# Tuning a helical minibinder against a DUF985 protein

The target is a DUF985 domain-containing protein from Bacteriovoracales. Its binding site combines strands and loops, with hydrophobic L16, F23, I137 and F140 set among charged residues such as D12, E18, E25 and E136.

Target sequence: MKHYEEVIKKLDLVPLPEEGGFFRETYRSNRVVSSEELGEKCESTVIYYLITDDSFSALHLVDMDEVFHFYAGSPVEMFQINEKGEGSKITIGNDIFNDEIPQVIVPHGVWQGTKLKDPKEGDWALLGCTVAPGFEIENFHIKNRKELCIEFPHLAEDIARYTN

The binder has 86 residues and meets the site mainly through its first helix.

Starting sequence: MRRRREARRKFHRTLFIFALIESLLHYKNIQDREFERLLQQFKRYRERNGGNDSEEIRRLYEQARELLRRLREQVRRRRRRRRRRR

All structures and outcomes here are computed predictions, untested by experiment. Each variant is built on, and compared with, the best design so far, called the parent sequence.

## S23A and R76T

Problem: What happens with S23A in the binder's helix 1 and R76T in helix 3?

Solution: The pair is predicted to destabilize the complex severely. In the parent sequence, S23 touches target V14 and R76 grazes target N30. The variant cannot be placed reliably, and these modest contacts do not explain so large a loss.

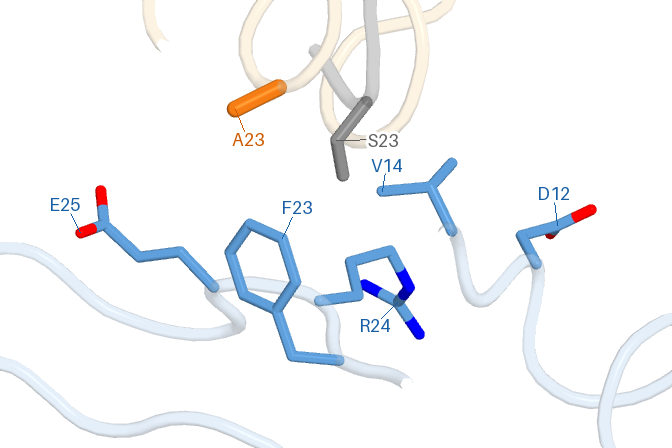
S23A laid onto the earlier pose near target V14 and F23, with the old side chain gray, the new one orange and target residues blue. The close-ups each come from a single predicted structure, whose polar contacts are dashed; only those that persist from model to model count as bonds in the text.

## L20F and R76K

Problem: How do L20F, in helix 1, and R76K fare?

Solution: The modelled interaction gets weaker. L20 rests on target F23, while the larger F20 also reaches L16, P17 and I137. However, the pose shifts, and binder R13 loses contact with target I137 and its hydrogen bond to E138. The ring may crowd the site, although K76 also gives up a marginal contact.

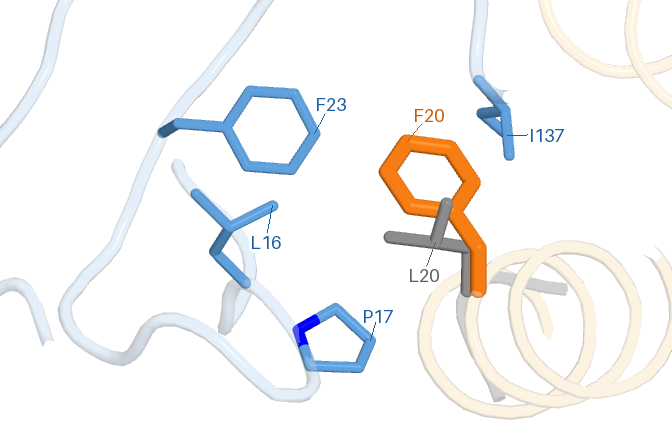
L20F with target L16, P17, F23 and I137, the old binder laid onto the new pose.

## S23D and H26K

Problem: What do S23D and H26K do late in helix 1?

Solution: They are predicted to be neutral. D23 leaves target V14 for F23, R24 and a hydrogen bond to the E25 backbone. K26 trades histidine's hydrogen bond with target D12 for one with the L13 backbone. Gains and losses may cancel, and the parent sequence stays.

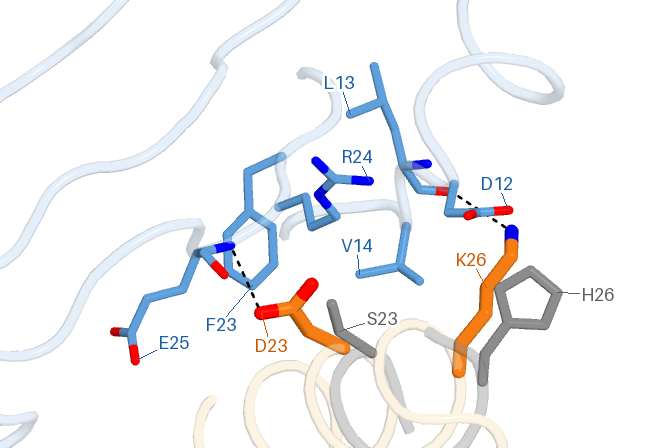
S23D and H26K with target D12, L13, V14, F23, R24 and E25.

## R8F and Y27Q

Problem: What about R8F and Y27Q, at opposite ends of helix 1?

Solution: This variant is expected to enhance affinity, and both substitutions carry forward. R8 has no steady partner, whereas F8 lies against target I142, K143 and N144, and binder R5 gains a salt bridge to E147. Q27 keeps tyrosine's contact with target R24 but releases D12. The ring plausibly anchors the helix, though neither change is tested alone.

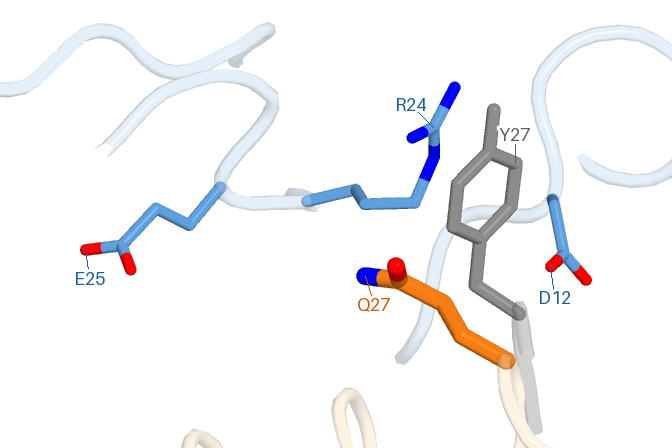
Y27Q with target D12, R24 and E25.

## M1F and F8W

Problem: What follows from M1F at the N-terminus, together with F8W?

Solution: The predicted effect is neutral, so neither is kept. M1 only brushes target K146, and F1 finds no lasting partner. W8 meets the same target residues as F8, suggesting that the larger ring adds little.

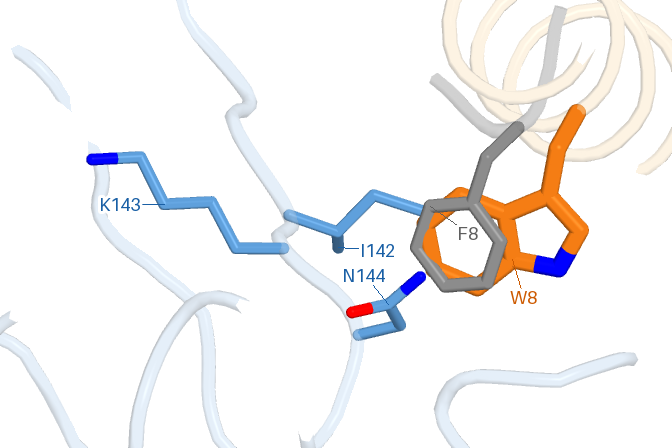
F8W with target I142, K143 and N144.

## R46H and R72H

Problem: How does the binder respond to R46H in helix 2 and R72H in helix 3?

Solution: A large loss is predicted. In the parent sequence, R46 forms a salt bridge with target E18, and R72 bridges E25 and E136. Histidine is shorter and mostly uncharged, which may explain why no dependable binding arrangement emerges.

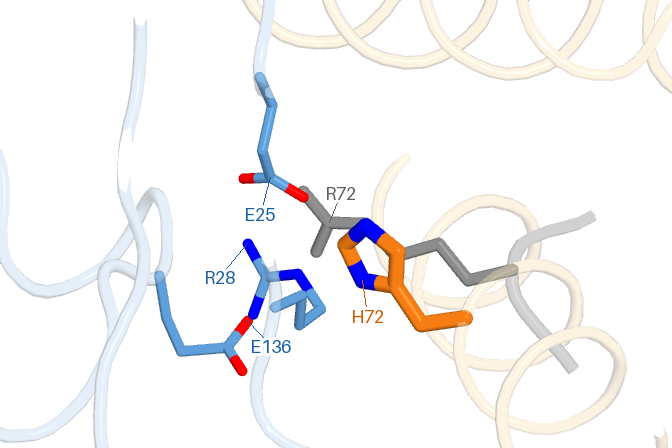
R72H with target E25, R28 and E136.

## R9M and A19V

Problem: What is the effect of R9M and A19V in helix 1?

Solution: They are expected to reduce affinity. V19 extends alanine's contact with target F23 to L16 and P17, while M9, like R9, only skims the target. The contacts give no clear cause, though valine favors helices less than alanine, and methionine removes a positive charge near target E147.

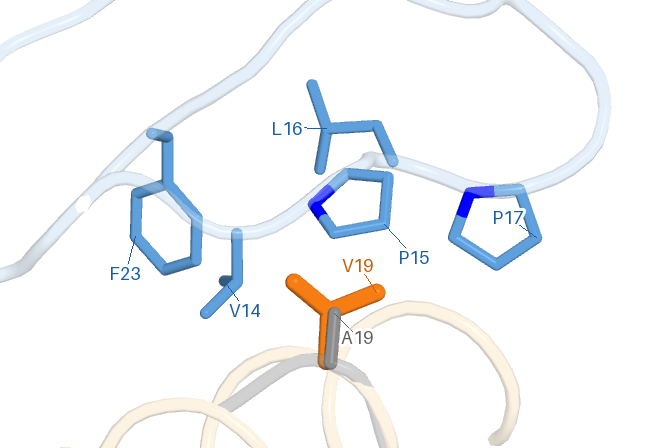
A19V with target V14, P15, L16, P17 and F23.

## R13K and Y61P

Problem: What happens when R13K in helix 1 joins Y61P in helix 3?

Solution: The variant is predicted to be strongly deleterious, with no trustworthy placement. In the parent sequence, R13 hydrogen bonds to the target backbone at I137, E138 and F140, and Y61 leans on I137. Lysine keeps the charge, whereas proline removes a ring and disrupts helices, making it the likelier cause.

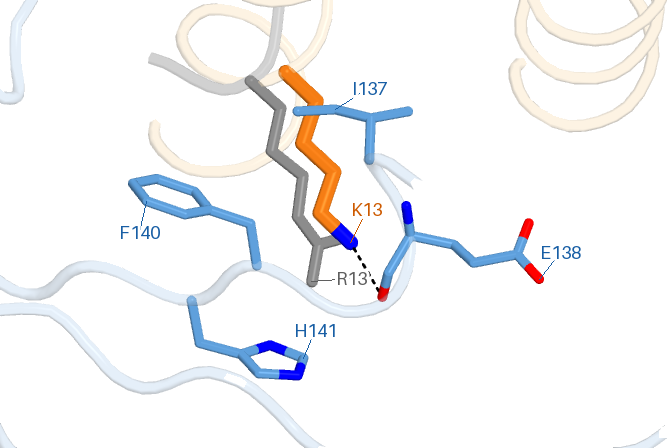
R13K with target I137, E138, F140 and H141.

## F11L and R72F

Problem: How do F11L in helix 1 and R72F compare with the parent sequence?

Solution: The modelled interaction gets much weaker. F11 has only a glancing contact with target E18, which L11 loses. F72 cannot form arginine's salt bridges and, in a different pose, meets target P15 and F22. The charge at 72 may help orient the binder.

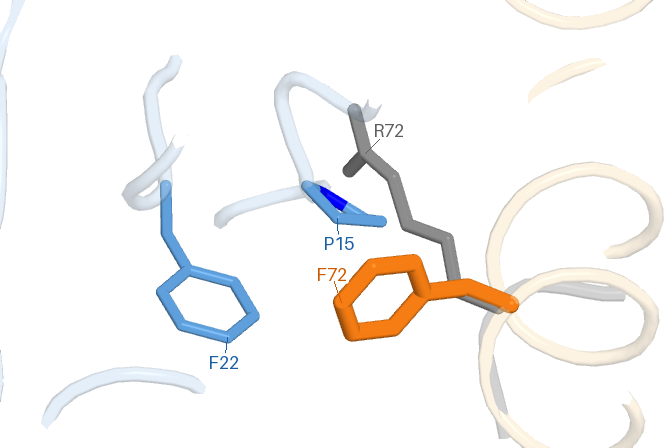
R72F with target P15 and F22, the old binder laid onto the new pose.

## F8Y and R65M

Problem: What comes of F8Y, paired with R65M in helix 3?

Solution: The result is a predicted loss. Y8 keeps phenylalanine's partners, and M65 touches target I137 as R65 does. Binder R72, however, loses its salt bridge to target E25, a possible cause that cannot be assigned to either substitution.

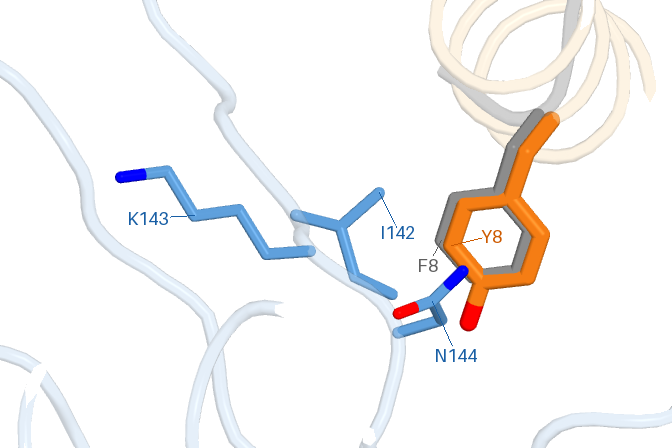
F8Y with target I142, K143 and N144.

## I17R and S23E

Problem: What do I17R and S23E do to helix 1?

Solution: They are predicted to destabilize the complex greatly, leaving its geometry uncertain. In the parent sequence, I17 touches target I137 and S23 touches V14. Arginine may suit that hydrophobic contact poorly, and glutamate may be too long where aspartate was tolerated.

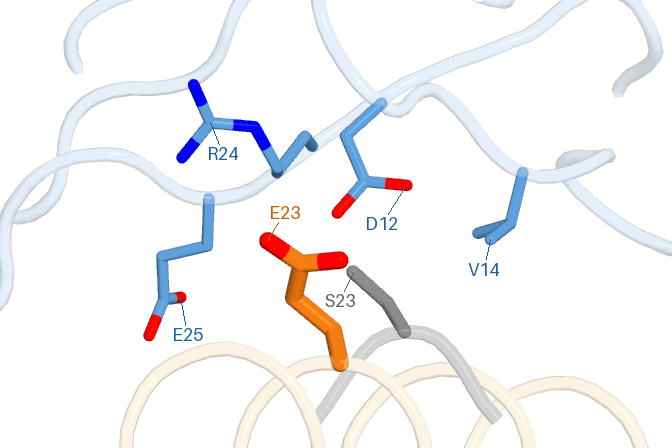
S23E with target D12, V14, R24 and E25.

## R13K and H26K

Problem: How does R13K fare alongside H26K?

Solution: This pair is predicted to stabilize the complex, and it enters the parent sequence. K26 turns histidine's hydrogen bond with target D12 into a salt bridge. K13 gives up target E138 and H141 but still bonds to the I137 and F140 backbone. Binder R9 and Q27 gain backbone hydrogen bonds to target I142 and E25. Credit remains shared, but lysine's tolerance at 13 further implicates Y61P in the earlier loss.

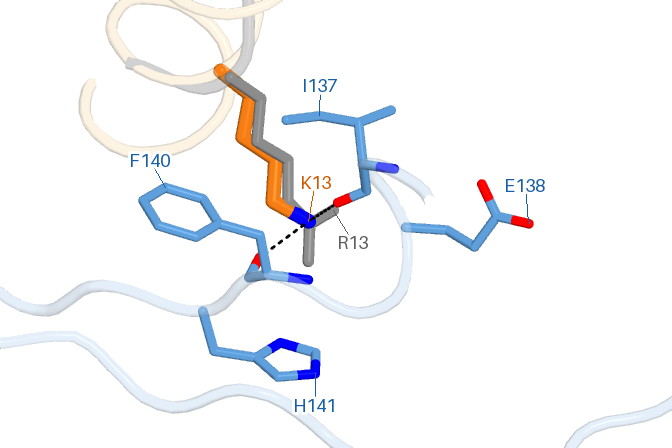
R13K with target I137, E138, F140 and H141.

## K13N and R83H

Problem: What about K13N, with R83H near the C-terminus?

Solution: Affinity is expected to fall. N13 still touches target I137 but loses lysine's backbone hydrogen bonds, probably because it is shorter and uncharged. H83 drops a faint contact with target N30, and binder H12 loses its hydrogen bond to E18.

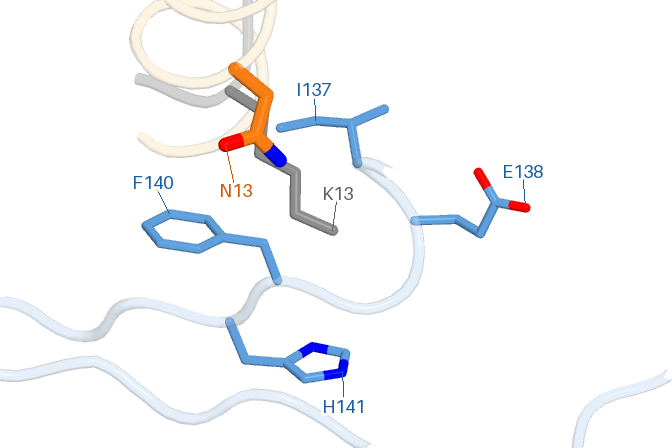
K13N with target I137, E138, F140 and H141.

## H12I and S23D

Problem: What happens with H12I and S23D in helix 1?

Solution: The modelled interaction gets stronger, and both are kept. I12 loses histidine's hydrogen bond to target E18 but stays against E18 and I142, offering a nonpolar surface. D23 again exchanges target V14 for F23, R24 and the E25 backbone. Binder F16 gains target P17 while releasing F135 and I137. Either substitution could drive the gain.

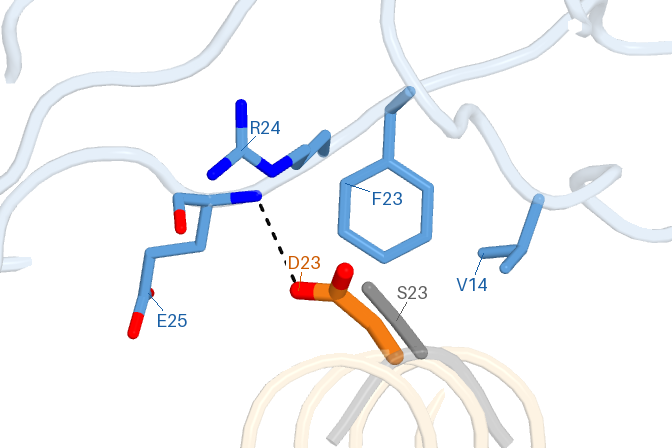
S23D with target V14, F23, R24 and E25.

## I12Q and R72K

Problem: How does the new parent sequence take I12Q and R72K?

Solution: A large drop in affinity is predicted. Q12 keeps target I142 but loses E18. K72 retains the salt bridge to target E136, loses E25 and remains near the like-charged R28. Arginine's broad charged tip may be needed to span both glutamates, though Q12 could also contribute.

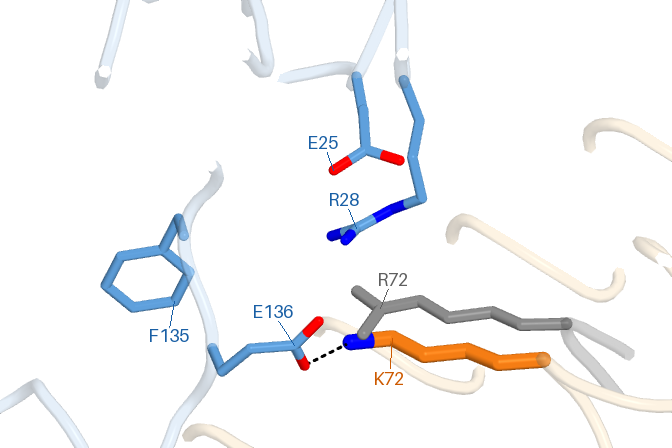
R72K with target E25, R28, F135 and E136.

## R5D and Q40E

Problem: What do R5D in helix 1 and Q40E in helix 2 change?

Solution: They are predicted to be neutral and are not adopted. D5 replaces arginine's salt bridge to target E147 with a like-charge encounter, perhaps offset by a new hydrogen bond to N144. Neither Q40 nor E40 steadily contacts the target.

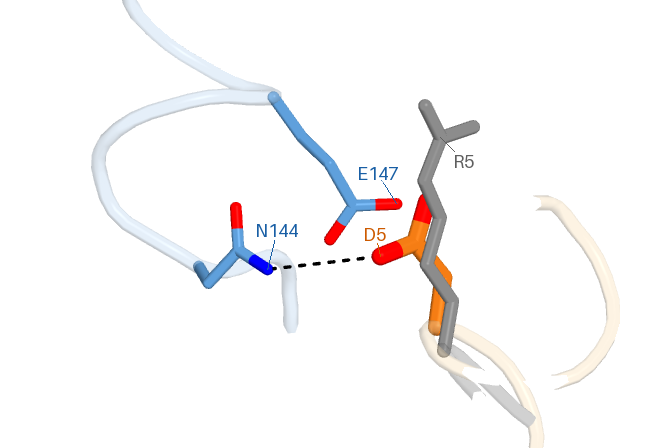
R5D with target N144 and E147.

## The resulting design

The best design carries R8F, H12I, R13K, S23D, H26K and Y27Q. It is a large predicted gain over the start, with a confidently modelled interface.

Final sequence: MRRRREAFRKFIKTLFIFALIEDLLKQKNIQDREFERLLQQFKRYRERNGGNDSEEIRRLYEQARELLRRLREQVRRRRRRRRRRR

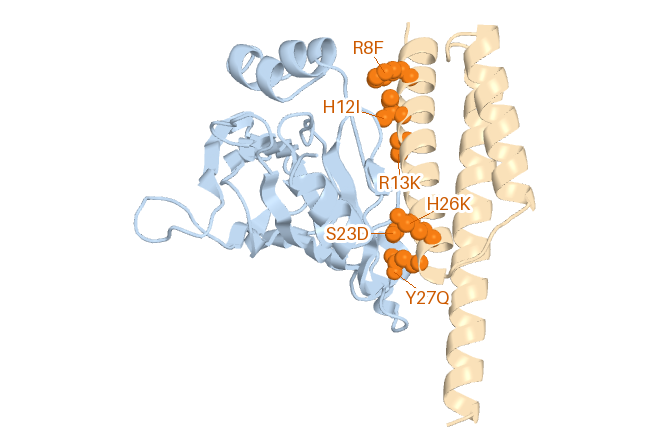
The whole final complex, with the target pale blue, the binder pale orange and side chains that differ from the start as orange spheres.

## What this target wants

The predictions favor a helix with a hydrophobic middle: binder F16, I17, A19 and L20 cover target L16, P17, F23, I137 and F140. Toward its start, they favor an aromatic ring at 8 beside target N144, isoleucine at 12 against I142, and a long positive side chain at 13 that reaches the loop backbone. At the other end, binder D23 and Q27 bond to the target E25 backbone, while K26 pairs with D12. On helix 3, arginine is preferred at 72, bridging target E25 and E136.

Because substitutions came in pairs, individual effects remain inferences. With that caveat, the predictions argue against replacing R72, putting proline in helix 3, charging position 17, shortening 13 to asparagine, or adding bulk at 19 and 20. Touching more target residues does not by itself improve predicted binding.